The target is a flagellar protein from Halolactibacillus, possibly just one domain of it.

Target sequence: MGIDINPLPKQAMLPSTRQIKEPLKPSQTFQSVLQQKKSVLTLTKHAQERMVERNIVLNQEKWQSIATQVEKAKQKGITDSLVLTNEAALVVSAKNQTVITMMDRQEASEKIFTNINGTIIID

Starting minibinder sequence: SSDILEEIQREIDELQERLDELIDIMNDPDASDSERRAAQKEFRKILRQMNELFDLQEEVMSS

Predicted structure:
């Protein structure tokens, strides 16, 4: 049910929601705000699915803060970063400004991330 | 070509699933220290591979 063919870009859904950034973009306002702030942050299909599965909701202000801090990490040469918020932990490629996966904060509290070369905390 | 992009995405998807497994292994109280260390090493390798695939994906889309 959740991996439906219906509204999504092309045929398809099942693995093919991959090039989704353009077709039925989640929100023009969200995309527009990020570009206006000179920070671009992309979510992989996997990260989007995790966000829905875990019912993680981050408001626009937090997404902007994450994107800004990830940009700063990239400028410092950090390739991968853990982003911690009250709602979630995100594994992010700072180099590519892409959210690789995420988990809710309860799930993350039991985990250790030792091979990520940057940590960003956003309240 | 769209065939190349689809193959890149398939590889990314596989690495993402492995990454989640490695996170679980690194934090499994029943895993041995040796298993956890191996998982940590593979986790770093997966992150590098994913960054290379993201770079390739960008290059293909811009060409």
């Amino acid at each position: 049910m959740g991996i439906d063919i219906n509204p999504l870009p092309k045929q398809a859904m099942l693995p093919s929601t991959r090039q989704i950034k353009e077709p039925l973009k989640p929100s023009q306002t969200f995309q527009s705000v990020l570009q206006q702030k000179k920070s671009v942050l992309t979510l992989t299909k996997h990260a989007q699915e995790r966000m829905v599965e875990r019912n993680i909701v981050l408001n626009q202000e937090k997404w902007q803060s994450i994107a800004t801090q990830v940009e700063k990490a990239k400028q410092k040469g950090i390739t991968d970063s853990l982003v911690l918020t009250n709602e979630a932990a995100l594994v992010v490629s700072a180099k590519n400004q892409t959210v690789i996966t995420m988990m809710d904060r309860q799930e993350a509290s039991e985990k250790i991330f030792t091979n990520i070369n940057g940590t960003i905390i956003i309240d | 070509s769209s065939d190349i992009l689809e193959e890149i995405q398939r590889e990314i998807d596989e690495l993402q699933e492995r990454l989640d497994e490695l996170i679980d292994i690194m934090n499994d109280p029943d895993a041995s220290d040796s298993e956890r260390r191996a998982a940590q090493k593979e986790f770093r390798k997966i992150l590098r591979q994913m960054n290379e695939l993201f770079d390739l994906q960008e290059e293909v889309m811009s060409s």

All structures and binding outcomes here are computed predictions, not measurements.

## Variant 1: Asp20→His

On the binder's first helix, Asp20 hydrogen-bonds to target His46 and forms a salt bridge with target Arg50. What does Asp20→His do?

Prediction: The variant ranks lower, and the parent sequence stays. The binder can no longer be placed reliably. Histidine lacks the negative charge that pairs with Arg50, a likely reason for the loss.

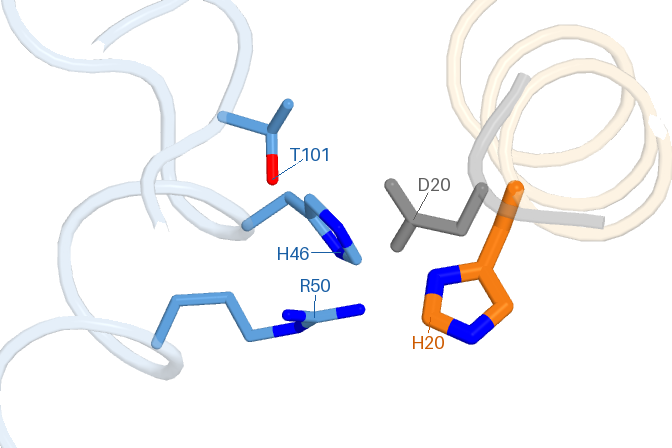
Asp20→His laid onto the parent's pose near His46 and Arg50, with the old side chain gray, the new one orange and target residues blue. Dashes in these pictures mark polar contacts in a single prediction; the text counts only contacts that most of the models share.

## Variant 2: Ile23→Tyr

Binder Ile23, on the first helix, rests against target Met103 and Phe113. How does Ile23→Tyr fare?

Prediction: Computed binding goes down, so Ile23 stays. No dependable arrangement of the complex emerges. A large ring with a polar tip may fit this hydrophobic patch poorly.

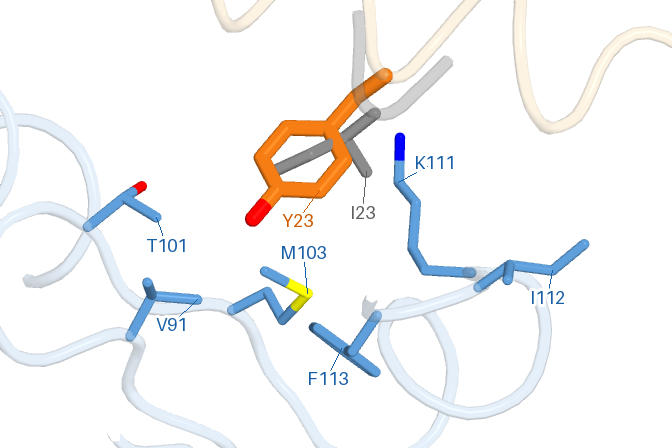
Ile23→Tyr beside target Met103 and Phe113.

## Variant 3: Phe54→Tyr

On the binder's second helix, Phe54 lies against target Thr44, Ser93, Asn96, Thr98 and Ile100. What follows from Phe54→Tyr?

Prediction: Predicted binding is weaker, and Phe54 is retained. The binder's position becomes uncertain. Tyrosine adds only a hydroxyl, which suggests the site is closely fitted to phenylalanine.

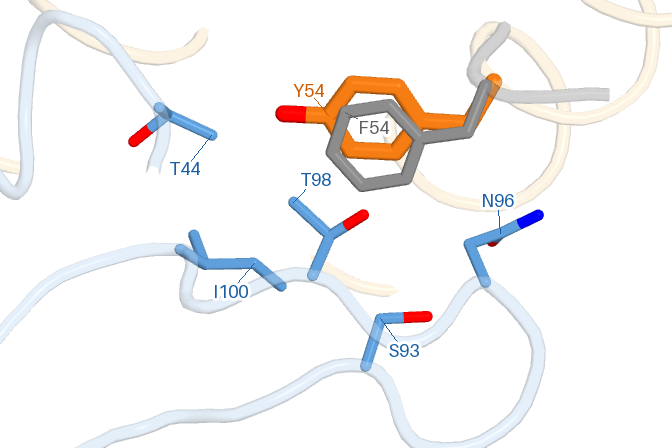
Phe54→Tyr among target Thr44, Ser93, Asn96, Thr98 and Ile100.

## Variant 4: Asp13→Glu + Gln57→Glu

Binder Asp13, on the first helix, forms a salt bridge with target Lys45, while Gln57, on the second, makes no lasting contact. What does Asp13→Glu + Gln57→Glu do?

Prediction: The pair ranks higher and becomes the parent sequence. Glu13 gives up the salt bridge and sits near the target's similarly charged Glu49, Glu57 remains unengaged, and binder Phe43 loses touch with target Ile116. These contacts do not explain the gain, and this variant cannot separate the two replacements.

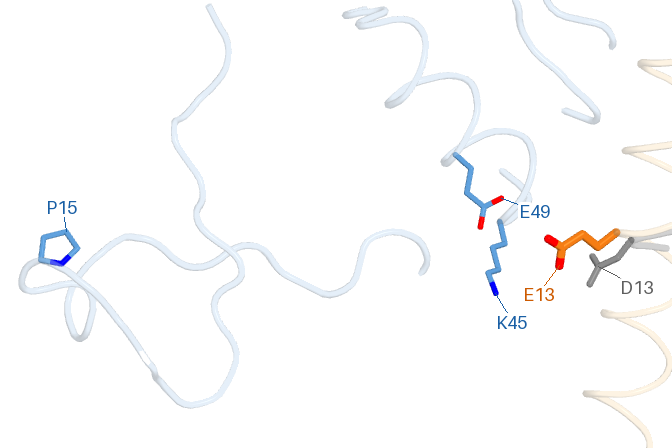
Asp13→Glu near target Lys45 and Glu49.

## Variant 5: Leu19→Ile

Binder Leu19, on the first helix, only grazes target Ile100 and Thr101. How does Leu19→Ile compare?

Prediction: This replacement is predicted to improve binding and is carried forward. Ile19 settles against target Ile100. Branching closer to the backbone may put its hydrophobic bulk where the target can reach it.

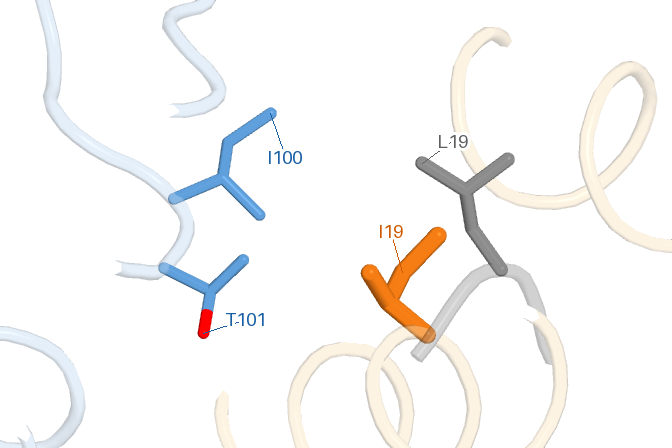
Leu19→Ile next to target Ile100 and Thr101.

## Variant 6: Glu13→Arg + Gln16→Leu

On the binder's first helix, Glu13 brushes target Lys45. Gln16 touches target His46 and hydrogen-bonds to Thr44 and the Ile100 backbone. What happens with Glu13→Arg + Gln16→Leu?

Prediction: Computed binding goes down sharply, and neither replacement is kept. The complex has no reliable geometry. Leucine cannot make glutamine's hydrogen bonds, and arginine brings positive charge toward Lys45, so either could be responsible.

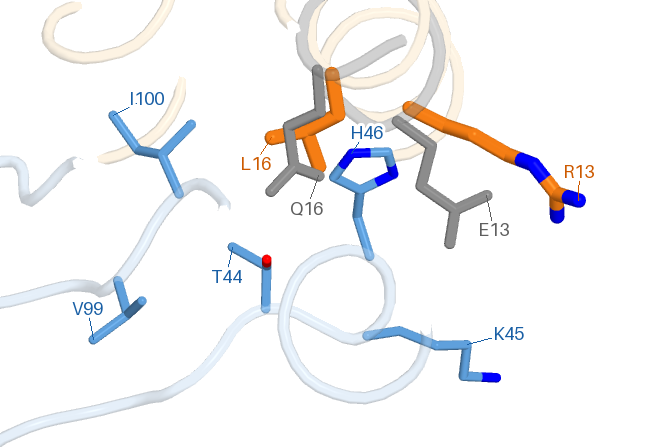
Glu13→Arg + Gln16→Leu near target Thr44, Lys45, His46 and Ile100.

## Variant 7: Ile23→Gln + Phe43→Gln

Binder Ile23 contacts target Met103 and Phe113, and Phe43, on the second helix, leans on target Thr114 and Asn115. What is the effect of Ile23→Gln + Phe43→Gln?

Prediction: The variant ranks far lower, leaving the parent sequence in place. How it would sit on the target is unclear. Turning two hydrophobic side chains polar probably undermines their packing, though the share of each is unknown.

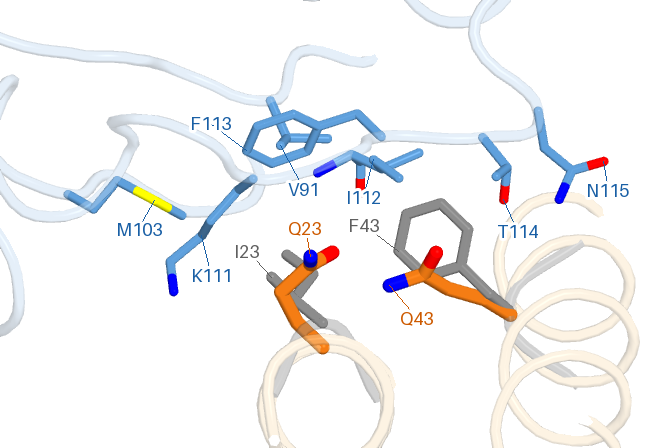
Ile23→Gln + Phe43→Gln laid onto the parent's pose near target Met103, Phe113, Thr114 and Asn115.

## Variant 8: Glu6→Met

Binder Glu6, early in the first helix, has no regular partner on the target. What does Glu6→Met do?

Prediction: Predicted binding is essentially unchanged, and Glu6 stays. Met6 finds no partner either, so the position seems to lie outside the interface.

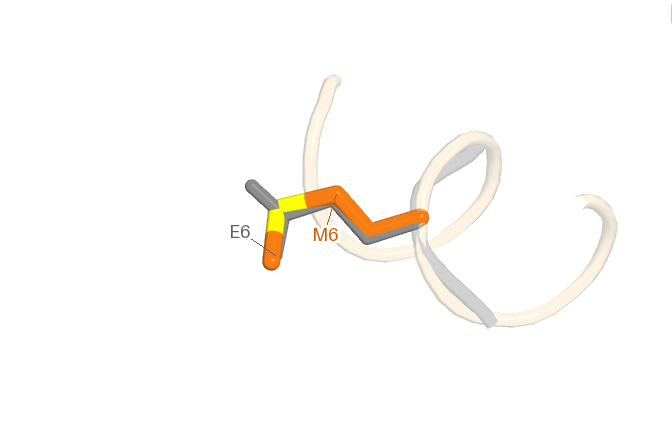
Glu6→Met, with no target residue near enough to draw.

## Variant 9: Phe54→Ile

In the parent sequence, binder Phe54 touches target Ser93, Asn96, Thr98 and Ile100. How does Phe54→Ile fare?

Prediction: Predicted binding is much weaker, so Phe54 remains. Ile54 reaches Asn96 and Thr98 but misses Ser93 and Ile100, and binder Glu17 loses contact with target His46. Together with the tyrosine result, this suggests the site needs a broad, flat ring without a polar tip.

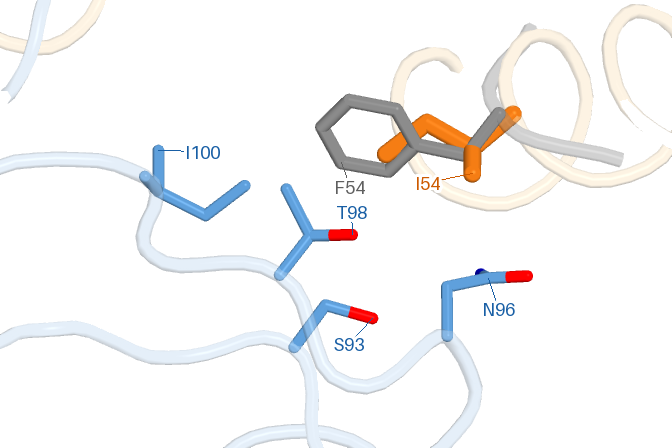
Phe54→Ile beside target Ser93, Asn96, Thr98 and Ile100.

## Variant 10: Ile23→Phe

Binder Ile23 still sits against target Met103 and Phe113. What comes of Ile23→Phe?

Prediction: The replacement is predicted to impair binding greatly and is dropped. Phe23 keeps both partners and adds target Lys111. Elsewhere, binder Gln16 gains packing with target Thr44, and binder Arg44 and Leu47 reach target Asn115. However, binder Gln40 and Phe43 lose packing with target Thr114, and binder Glu17 leaves target His46. As with tyrosine, the ring may be too bulky, unsettling the surrounding fit despite the added contacts.

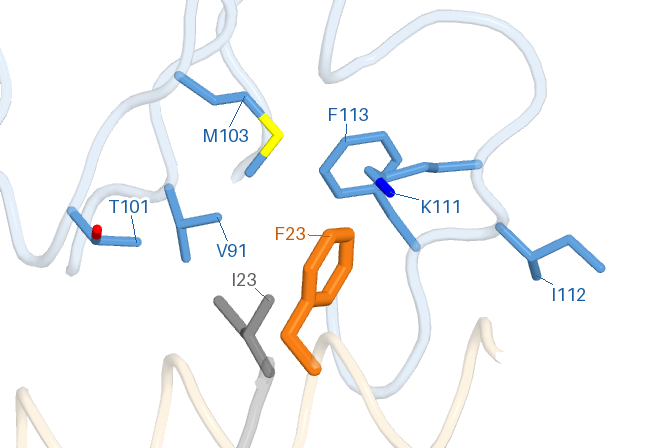
Ile23→Phe among target Met103, Lys111 and Phe113.

## Variant 11: Gln16→Met + Asp20→Glu

Binder Gln16 hydrogen-bonds to target Thr44 and the Ile100 backbone. Binder Asp20 hydrogen-bonds to target His46 and Thr101 and pairs with Arg50. What does Gln16→Met + Asp20→Glu do?

Prediction: Computed binding falls steeply, and the parent sequence stands. No trustworthy binding mode is found. Methionine lacks glutamine's amide, while glutamate keeps the charge but may overreach aspartate's partners. Either change, or both, could account for the drop.

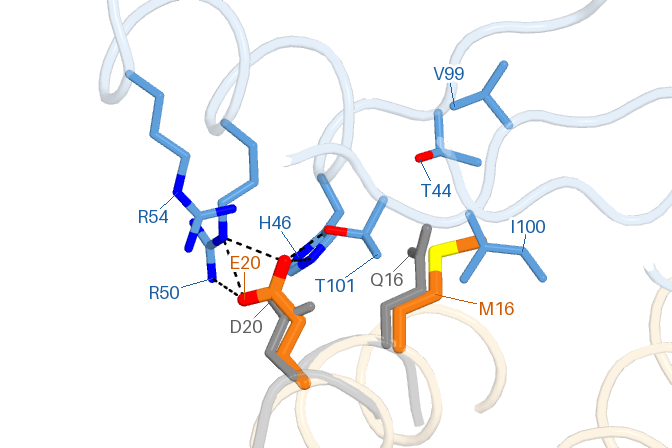
Gln16→Met + Asp20→Glu near target Thr44, His46, Arg50, Ile100 and Thr101.

## Variant 12: Met26→Lys

Binder Met26, late in the first helix, makes only glancing contact with target Thr114. How does Met26→Lys compare?

Prediction: It ranks lower, and Met26 is kept. Lys26 lies against Thr114 and hydrogen-bonds to it, but the binder moves on the target. Binder Ile23 loses target Met103 and Phe113, and binder Phe43 loses Thr114. The new bond apparently fails to make up for that packing.

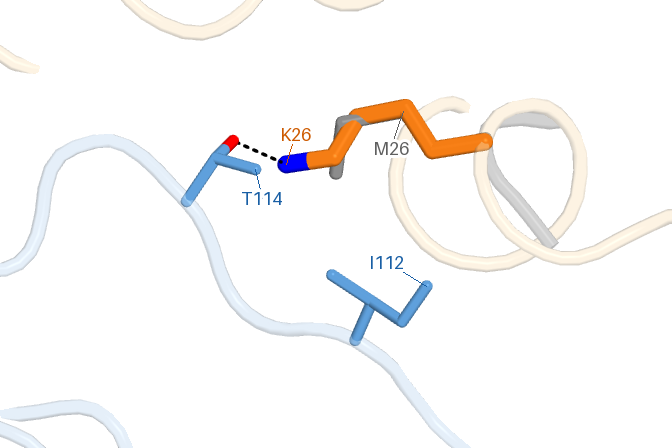
Met26→Lys near target Ile112 and Thr114.

## Variant 13: Glu13→Asp

Binder Glu13 is only lightly in touch with target Lys45. What happens with Glu13→Asp, which restores the starting residue?

Prediction: Predicted binding is weaker, so Glu13 stays. Asp13 holds no lasting contact, and the original salt bridge does not return. Binder Gln16 and Phe54 gain packing with target Thr44, while binder Glu17 loses target His46. The longer acid is favored, which hints that it contributed in variant 4, though the contacts give no clear reason.

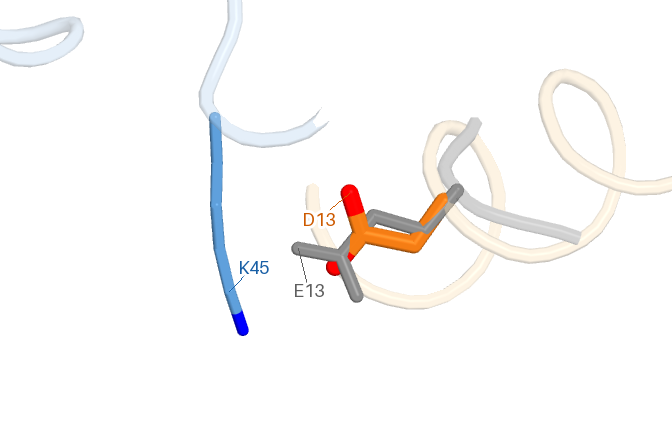
Glu13→Asp near target Lys45.

## Variant 14: Asn27→Thr

Binder Asn27, late in the first helix, touches target Lys111 and hydrogen-bonds to the backbone of target Ile112. What follows from Asn27→Thr?

Prediction: Computed binding goes up, making this the new parent sequence. Thr27 nestles against Ile112, binder Met26 now meets target Ile112 and Phe113, and binder Gln40 takes over the hydrogen bond to the Ile112 backbone. Packing is lost between binder Gln40 and target Thr114, and between binder Phe43 and target Thr114 and Asn115. Threonine's compact, partly nonpolar side chain may let this hydrophobic stretch of loop and helix fit more snugly.

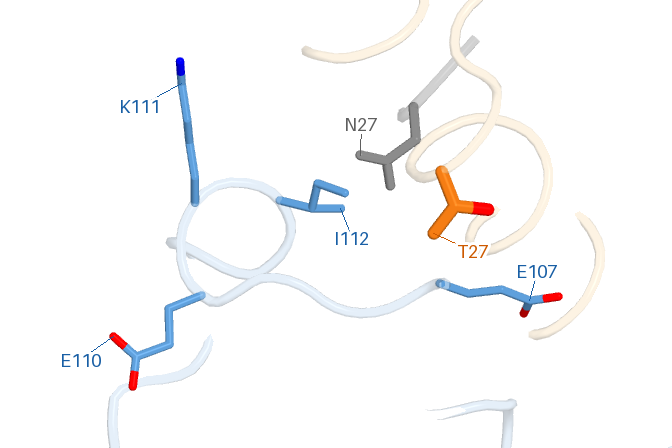
Asn27→Thr beside target Lys111 and Ile112.

## Variant 15: Leu56→Met

Binder Leu56, on the second helix, does not consistently touch the target. What does Leu56→Met do?

Prediction: The variant ranks about level with the parent sequence, which is retained. Met56 also stays clear of the target, probably why the replacement matters so little.

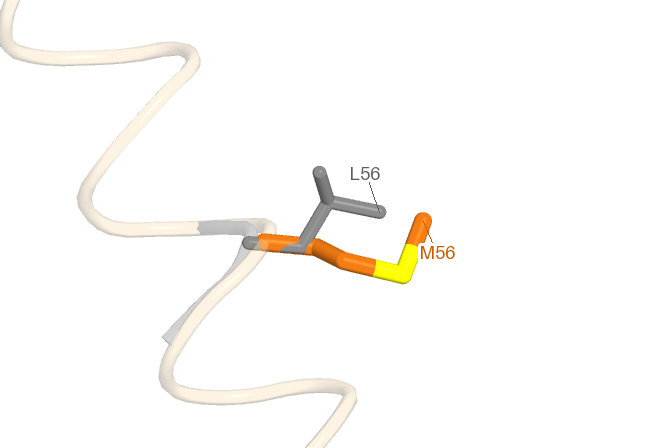
Leu56→Met, with no target residue close enough to show.

## Variant 16: Met50→Leu

Binder Met50, on the second helix, rests on target Ile100. How does Met50→Leu fare?

Prediction: The replacement is predicted to improve binding and is kept. Leu50 has the same partner, so the contacts alone do not explain the gain. Leucine is less flexible and may pay a smaller price for holding still against Ile100.

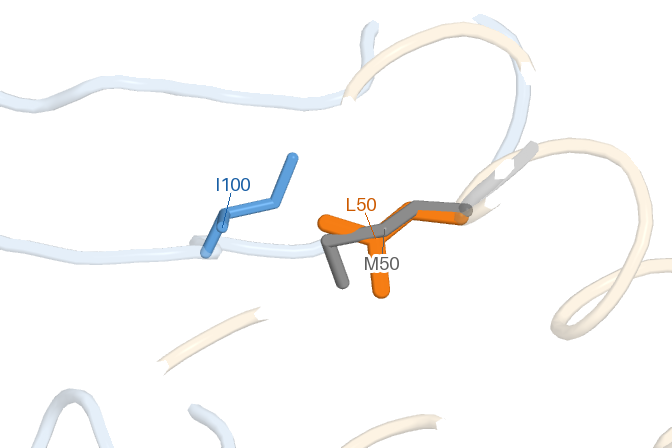
Met50→Leu against target Ile100.

## The resulting design

Variant 16 is the best overall, carrying Asp13→Glu + Leu19→Ile + Asn27→Thr + Met50→Leu + Gln57→Glu. It ranks far higher than the starting design, and its interface is predicted with confidence.

Final sequence: SSDILEEIQREIEELQERIDELIDIMTDPDASDSERRAAQKEFRKILRQLNELFDLEEEVMSS

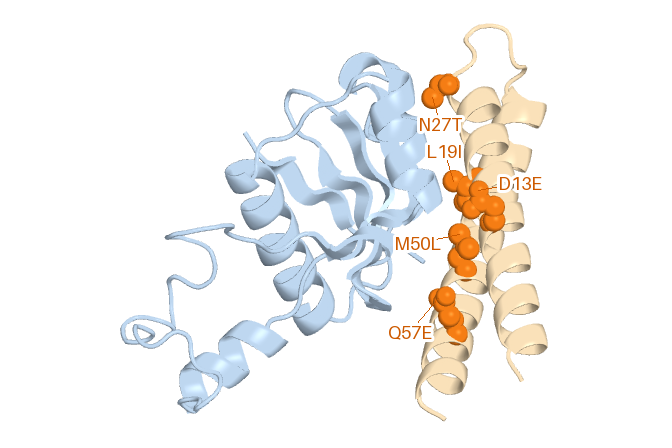
The whole final complex, with the target pale blue, the binder pale orange and side chains that differ from the start as orange spheres.

## What this target wants

On the binder's first helix, the predictions favor short-range polar matches: Gln16 for target Thr44 and the Ile100 backbone, and Asp20 for target His46, Arg50 and Thr101. Gln16 is only ever replaced alongside another residue, so its case is less direct. Position 13 prefers glutamate to aspartate, and in the final design it hydrogen-bonds to target His46.

Farther along, the predictions favor modest side chains with nonpolar surface: Ile23 against target Met103 and Phe113, Met26 against Ile112 and Phe113, and Thr27 against Ile112. Isoleucine is also preferred at position 19, although its contact with target Ile100 is not evident in the final complex.

On the second helix, they favor Leu50 against target Ile100 and Phe54 across Ser93, Asn96, Thr98 and Ile100. Binder Phe43 adds hydrophobic contact with target Val91, Phe113 and Ile116. Other contacts are modelled but untested: binder Gln40 with target Ile112 and Asn115, Leu47 with Asp80, Asn51 with Asp80 and Ser93, and Asp55 with Lys95 and Asn96.

The predictions argue against aromatic rings at binder position 23, histidine at 20, lysine at 26, tyrosine or isoleucine at 54, and glutamine at both 23 and 43. Methionine at 6 or 56 makes little difference. Overall, they favor small adjustments of shape that preserve the polar anchors and the central hydrophobic packing.